The target is a bacterial HicB family protein.

Target sequence: MNNVIEIDGHKAVVSLDPDIGLLRGEFLGLNGGADFYGESIDALRKEGATSLAVFLDMCAEKGIAPYREFSGKFNLRLDPKLHEAAVIAARAEDKSLNEWITDVIAEAAER

Starting nanobody, numbered sequentially along the chain: QVQLVESGGGLVQAGGSLRLSCAASGSRFSLMRMGWYRQAPGKQRELVAAIFRSGITKYADSVKGRFTISRGNAKNTVYLQMNSLSVEDTAVYYCAAALFYSGGGGLSSENFDYWGQGTQVTVSS

The two are predicted to dock like this:
């Protein structure tokens, strides 16, 4: 099930907050938090649009870059058996470990 | 920076009412999530009520139906109307606020960035 919605060209993850009893939205890729809450998806879209607009306006006012940057580099710690399995799988497809992991991530992120 | 100043506390008889006010300084009051917390001697600080930017309100079970949180954006003030008070409501009441971009989800006290100094409410039998 897809729990990501798009608001004014920005992706947000939707979750149920059981302690509050509301739906919660979190924008992805912002250089800060612009969380929002609503009783329905329609309410979330309205609240999210407001939260995003205010966040961007505040960033412009304070001279803050509104979006996070991703280098494409990160550290990954794996169980040694899983590490070995990934190396073997990559070689079976005539790929480097980086290439193979990149393809796996791409497929998982696109589904 | 946001500063919060509570007022309206005091001594009241059981069954009585009080209205707390929290005046906020700062330019983005209408965009803030606001809450009231209370702390009785020897106990942990607990959520009383919260109001979201949208106007949605949440209350602790112990105060539902007796307390009402509201805000007046023109005066940069949040209110807590407390009716049908009992001795168990005796506590220092704190106003709290969070800017949306500071990343605070939920209503746990660690998700609020700004706190007032507190106002004492004492309910006598």
């Amino acid at each position: 099930m897809n729990n990501v919605i798009e608001i004014d060209g920005h992706k947000a993850v939707v979750s149920l907050d059981p302690d509050i009893g509301l739906l919660r939205g979190e924008f992805l890729g912002l250089n800060g938090g612009a969380d929002f809450y609503g009783e329905s998806i329609d309410a979330l879209r309205k609240e999210g649009a407001t939260s995003l607009a205010v966040f961007l306006d505040m960033c412009a006012e304070k001279g803050i870059a509104p979006y996070r940057e991703f280098s494409g580099k990160f550290n990954l710690r794996l169980d040694p058996k899983l590490h070995e399995a990934a190396v073997i799988a990559a070689r079976a497809e005539d790929k480097s470990l980086n290439e193979w992991i990149t393809d796996v991530i791409a497929e998982a992120a696109e589904r | 920076q946001v500063q919060l100043v509570e007022s309206g506390g005091g001594l009241v008889q059981a069954g009585g009412s009080l209205r707390l006010s929290c005046a906020a300084s700062g330019s983005r009051f209408s965009l803030m999530r606001m809450g009231w917390y209370r702390q009785a001697p020897g106990k942990q600080r607990e959520l009383v009520a919260a109001i979201f930017r949208s106007g949605i309100t949440k209350y602790a079970d112990s105060v539902k139906g007796r307390f009402t949180i509201s805000r007046g954006n023109a005066k940069n003030t949040v209110y807590l109307q407390m009716n049908s008070l009992s001795v168990e409501d005796t506590a220092v009441y704190y106003c709290a606020a969070a800017l949306f971009y500071s990343g605070g989800g939920g209503l746990s006290s660690e998700n609020f960035d700004y706190w007032g100094q507190g106002t004492q409410v004492t309910v006598s039998s």

All structures and binding outcomes described here were computed by a model, and none was measured.

The first design made F52L+S109E in the nanobody. F52, in CDR2, lay against target I20 and Y37, while S109, in CDR3, had no stable partner. The pair was predicted to make binding weaker, and the model could no longer place the nanobody reliably. Loss of the aromatic ring is a plausible cause, though the added negative charge may also have mattered. The starting sequence remained the working design.

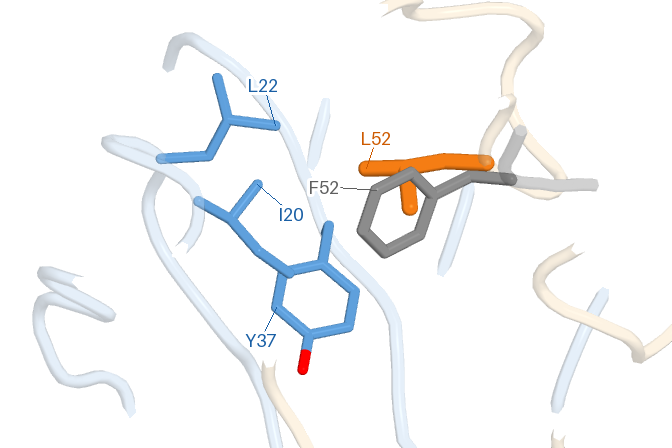
F52L is shown with the old side chain in gray, the new one in orange, and target I20, L22 and Y37 in blue. Here and below, any dashes link polar atoms that lie close in one sampled model; the text follows the consensus of the predictions, so the two can differ.

G104Y+G106A replaced two CDR3 glycines. G104 had grazed target D35, and the backbone of G106 had hydrogen-bonded to target Y37. With both mutations in place, binding was expected to increase, and this became the working design. Y104 rested against target R24, and A106 packed against target Y37 in place of the hydrogen bond. Extra contact surface or a stiffer loop could explain the gain, which cannot be assigned to either mutation alone.

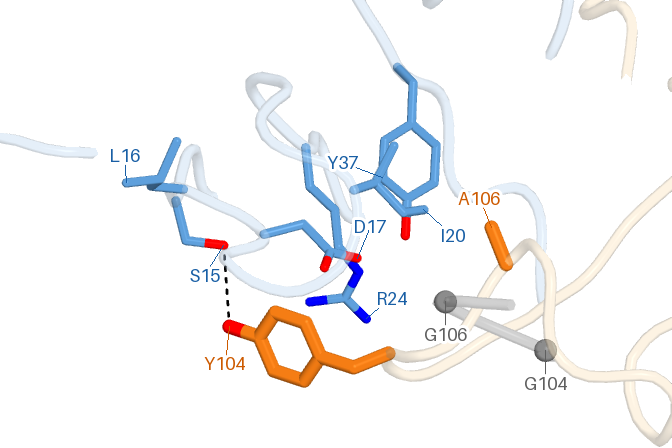
G104Y+G106A is shown with nearby target residues, including D17, I20, R24 and Y37.

R53F changed a CDR2 arginine that formed a salt bridge with target E47, hydrogen-bonded to its backbone and leaned on target T50. Given this mutation, the variant was expected to fall short of the working design, and it was dropped. No dependable binding geometry emerged, probably because a phenyl ring offers neither charge nor hydrogen-bond donors to a glutamate.

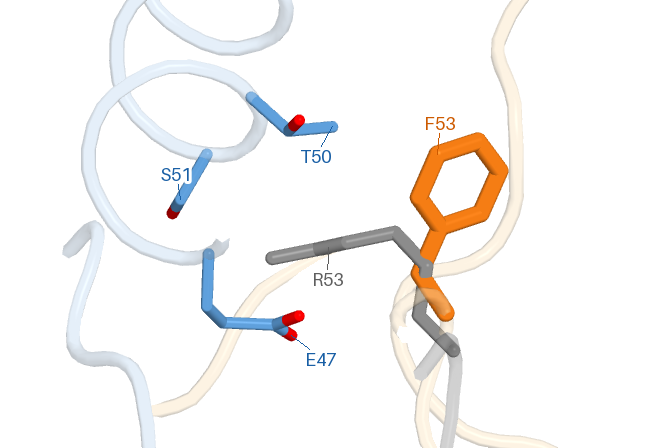
R53F is shown beside target E47, T50 and S51.

R33H altered a CDR1 residue with no persistent target contact. The variant was predicted to gain affinity and was carried forward. H33 only brushed target E47, while nanobody R53 gained packing against that glutamate and nanobody L99 lost its contact with target V54. These shifts do not clearly explain the gain, although removing a nearby positive charge may have helped R53 settle.

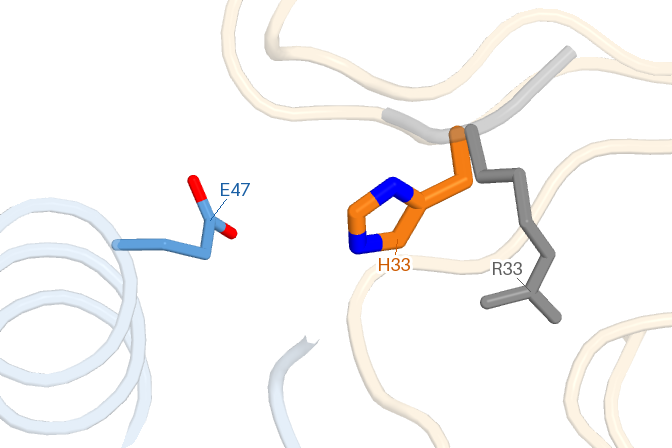
R33H is shown with target E47.

R53H put histidine in place of the arginine that paired with target E47 and lay along both it and target T50. By the model's reckoning, the variant was a far weaker binder than the working design, and R53 stayed. The complex could not be modelled with confidence. Histidine is shorter and mostly neutral, so it probably could not sustain the salt bridge.

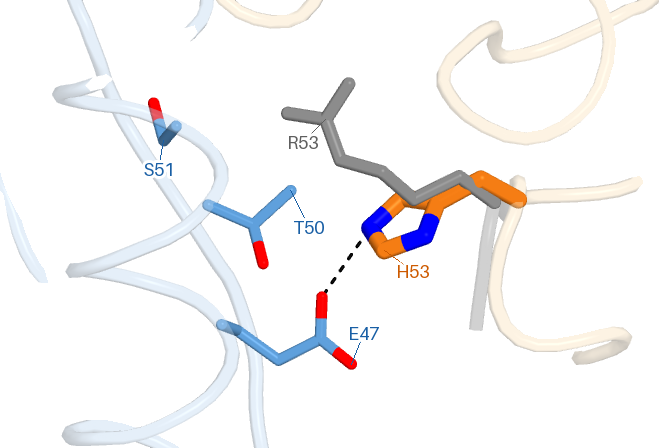
R53H is shown near target E47, T50 and S51.

F100P changed the CDR3 phenylalanine nestled among target A34, V54, F55 and M58. With this mutation, recognition of the target was predicted to deteriorate sharply, and it was rejected. The model found no reliable placement. Proline would leave much of this hydrophobic patch uncovered, and its constrained backbone might also distort the loop.

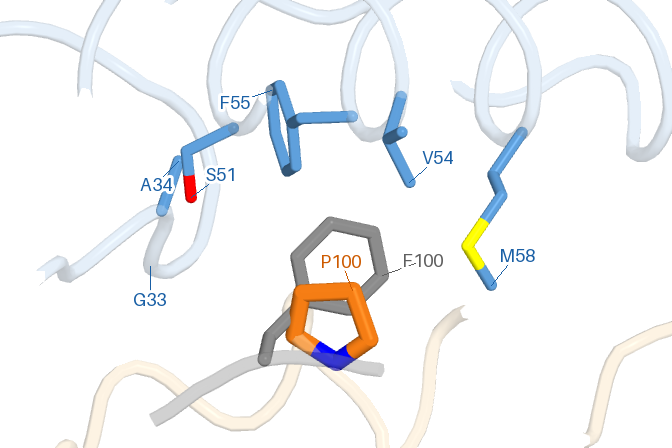
F100P is shown among target residues including A34, V54, F55 and M58.

S102N enlarged a CDR3 serine that lightly touched target G33 and D35. It made predicted binding essentially no different, so serine was retained. N102 merely skimmed target G33, suggesting that one small polar residue could stand in for another at such a loose contact.

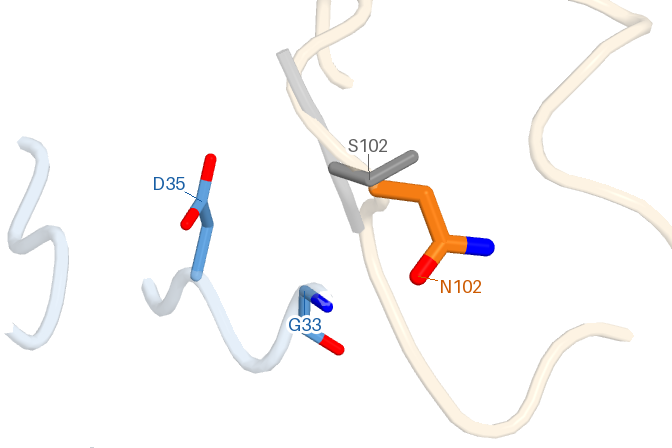
S102N is shown with target G33 and D35.

Y101L replaced a CDR3 tyrosine that, in the working design, rested on target Y37 and shared a backbone-to-backbone hydrogen bond with target D35. Once this mutation was included, binding was expected to increase greatly, and the variant became the working design. The backbone of L101 hydrogen-bonded to target Y37, and neighbouring S102 gained a hydrogen bond to the backbone of target A34. Nanobody S54 and L99 picked up packing against target E47 and V54 respectively, while nanobody R53 and K58 lost theirs against target E47 and I20. The smaller side chain probably let the loop reseat, since the leucine itself showed no steady packing on the target.

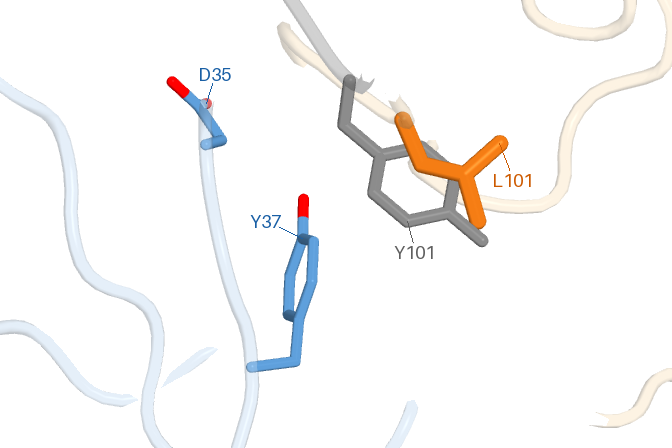
Y101L is shown beside target D35 and Y37.

R28N removed a CDR1 arginine that formed salt bridges with target D57 and E61. Given this change, the variant was expected to roughly equal the working design, which was left as it was. N28 had no lasting target contact, nanobody L101 gained packing on target Y37, and nanobody G103 lost its backbone hydrogen bond to target D35. The salt bridges may have contributed little, as is common for charge pairs exposed to water.

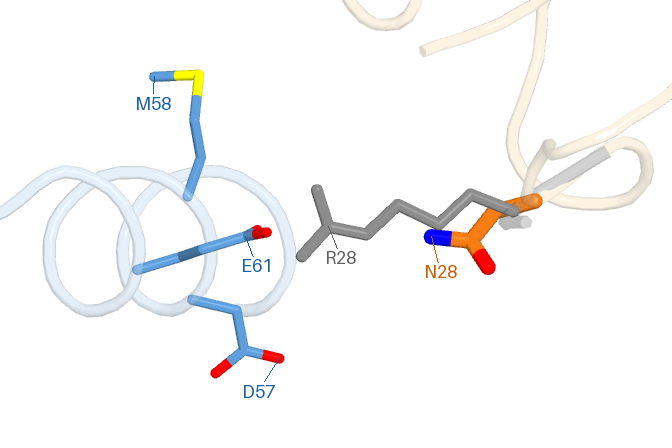
R28N is shown with target D57, M58 and E61.

S102K changed a serine that now sat against target G33 and D35 and hydrogen-bonded to the backbone of target A34 and D35. The variant was predicted to keep about the same affinity and was not adopted. K102 lay against target D35 without those hydrogen bonds or a salt bridge. Nanobody L101 switched its backbone hydrogen bond from target Y37 to D35 and packed on Y37, a rearrangement that may have offset the loss.

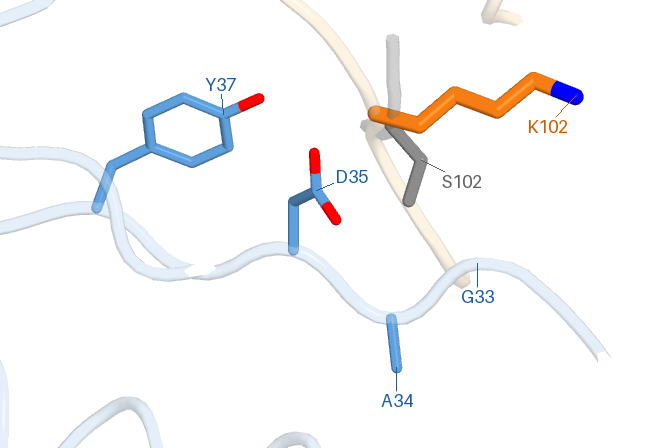
S102K is shown near target G33, A34, D35 and Y37.

F100K+G103T altered two CDR3 residues. F100 covered target A34, V54, F55 and M58, and the backbone of G103 hydrogen-bonded to target R24 and D35. The model rated the variant a far weaker binder than the working design, and it was discarded. K100 retained only target M58, while T103 touched target E26 and lacked the glycine's hydrogen bonds. A charge on the hydrophobic patch is a likely cause, in keeping with the cost of losing the ring in F100P, but the threonine may share responsibility.

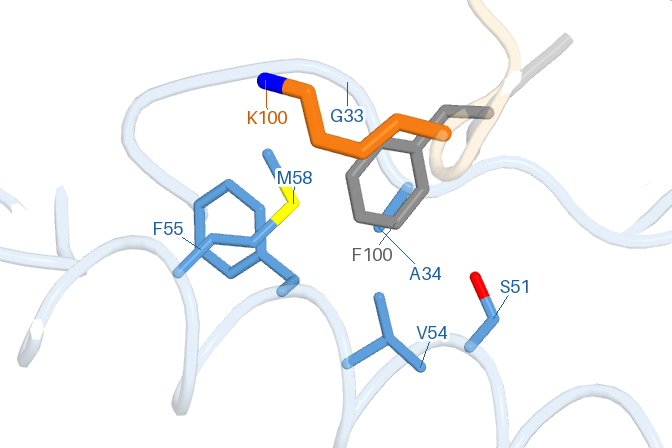
F100K is shown among target residues including A34, V54, F55 and M58.

L31I+L107Y changed a CDR1 leucine resting on target V54 and a CDR3 leucine resting on target I20. With both mutations made, recognition was predicted to deteriorate severely, so the leucines stayed. Each new residue kept its predecessor's partner, but nanobody K58 moved its hydrogen bond from the backbone of target I20 to that of D19 and lost contact with target L22. The bulkier tyrosine may have disturbed the fit around that target loop, though the contacts do not settle which mutation was costly.

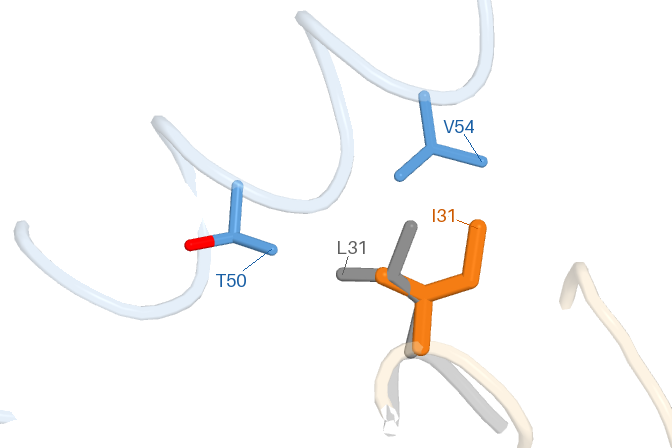
L31I is shown with target T50 and V54.

L31R placed arginine at the same CDR1 position, where leucine met target V54. It left computed binding about the same and was not carried forward. R31 still lay against target V54 and added a salt bridge to target D57, while nanobody R53 gained a hydrogen bond and packing with target S51. Arginine's long aliphatic stem probably substituted for leucine, with the new polar contacts bringing no net benefit.

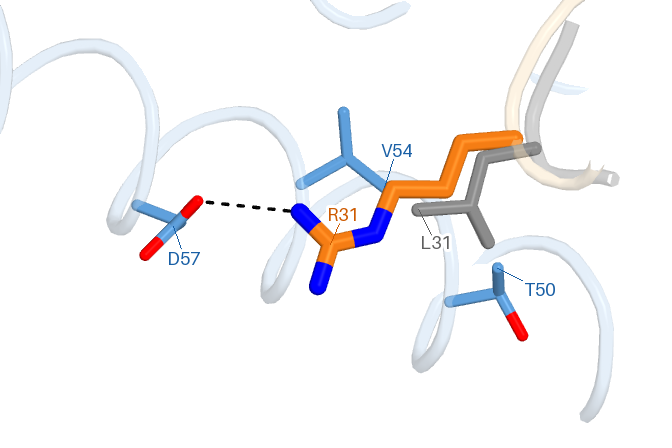
L31R is shown beside target T50, V54 and D57.

R28I+Y104S removed the arginine paired with target D57 and E61, along with a tyrosine that by now only grazed target R24. With both changes, binding was expected to stay level with the working design, which was kept. I28 found no steady partner, and S104 remained in marginal contact with target R24. Neither large side chain appeared necessary in this setting, whatever Y104 had contributed earlier.

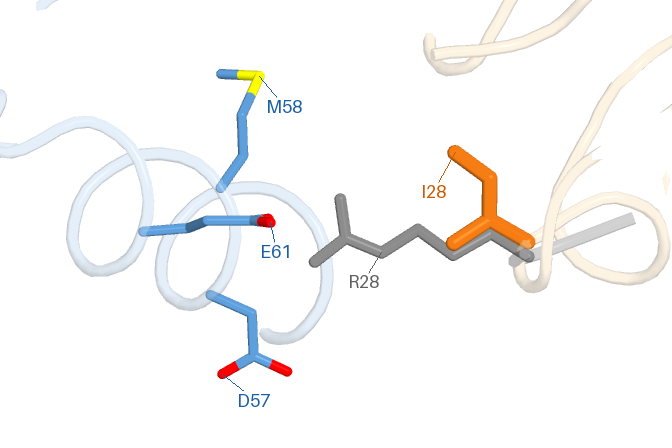
R28I is shown near target D57, M58 and E61.

S102Y introduced an aromatic ring where serine touched target G33 and D35 and bonded to the backbone of target A34 and D35. Given this mutation, the variant was expected to bind less well than the working design, and it was set aside. Y102 contacted only target G33. Lysine had given up the same hydrogen bonds without penalty, so the likelier problem was fitting a broad, rigid ring against the target strand.

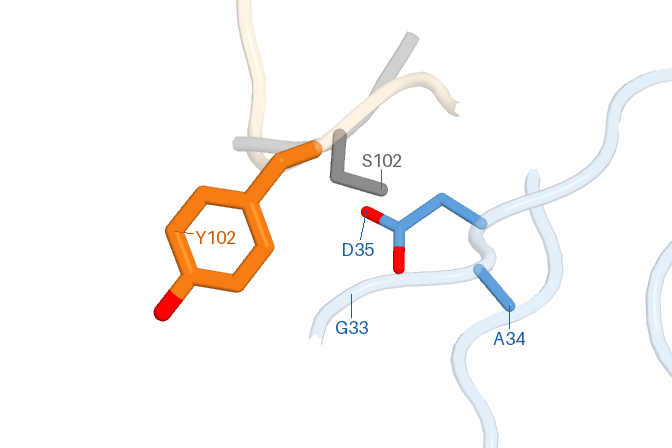
S102Y is shown with target G33, A34 and D35.

L31D+R53K changed the leucine on target V54 and the arginine salt-bridged to target E47. The variant was predicted to lose a great deal of affinity and was rejected. No trustworthy bound arrangement was obtained. Aspartate would suit the nonpolar valine poorly, and lysine keeps arginine's charge without its reach or hydrogen-bonding geometry. Either or both could account for the loss.

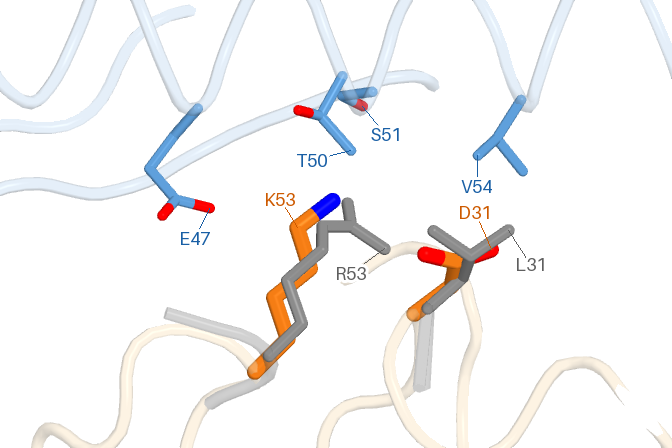
L31D+R53K is shown with target E47, T50, S51 and V54.

S54T added a methyl group to a CDR2 serine lying against target E47. In the model's estimation, the variant bound about as well as the working design, and serine was retained. T54 kept the contact, and nanobody R53 regained packing on the same glutamate. There seemed to be room for the methyl group but little to gain from it.

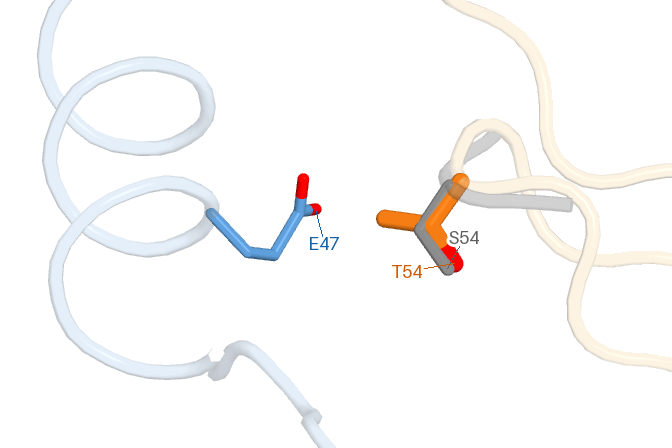
S54T is shown beside target E47.

R28N+Y104S replaced the arginine bridging to target D57 and E61 and the tyrosine brushing target R24. With these mutations, recognition was predicted to continue essentially unaltered, and the working design stood. Neither new residue held a steady target contact. As with R28N alone, nanobody L101 gained packing on target Y37 and nanobody G103 lost its bond to target D35. Both replaced side chains again looked dispensable.

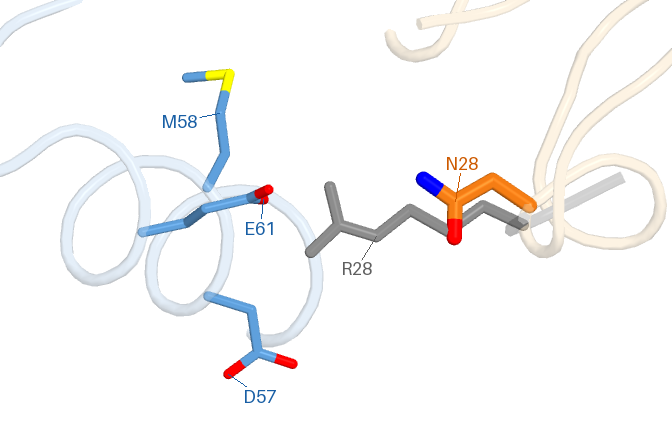
R28N is shown alongside target D57, M58 and E61.

The best design overall carried R33H+Y101L+G104Y+G106A. It was predicted to bind far better than the starting nanobody, with moderate confidence in the modelled interface.

Final sequence: QVQLVESGGGLVQAGGSLRLSCAASGSRFSLMHMGWYRQAPGKQRELVAAIFRSGITKYADSVKGRFTISRGNAKNTVYLQMNSLSVEDTAVYYCAAALFLSGYGALSSENFDYWGQGTQVTVSS

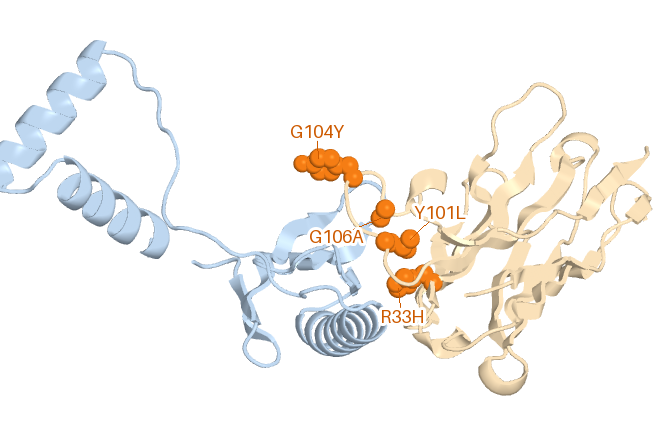
The whole final complex is shown with the target in pale blue, the nanobody in pale orange, and side chains that differ from the start as orange spheres.

The predictions favor a binder built around two anchors: phenylalanine at 100 on the hydrophobic patch of target A34, V54, F55 and M58, and arginine at 53 against target E47. Every design that replaced either fared worse. They also favor a CDR3 that lies close along the target strands, with leucine rather than tyrosine at 101 and a small or flexible polar residue at 102. Histidine was preferred to arginine at binder position 33, despite little direct contact.

Evidence from paired mutations is less specific. It supports keeping binder F52 against target L22 and Y37, binder L107 on target I20, binder A106 on target Y37, and binder G103 for its backbone bonds to target R24 and D35. Binder position 31 appears to suit a side chain that can lay a nonpolar segment on target V54, as leucine and arginine did. Binder positions 28, 54 and 104 tolerated the replacements tried in the best design, and salt bridges to target D57 and E61 brought no clear predicted benefit.

The changes to avoid in the binder are proline at 100, phenylalanine or histidine at 53, and tyrosine at 102, together with the combinations F52L+S109E, F100K+G103T, L31I+L107Y and L31D+R53K.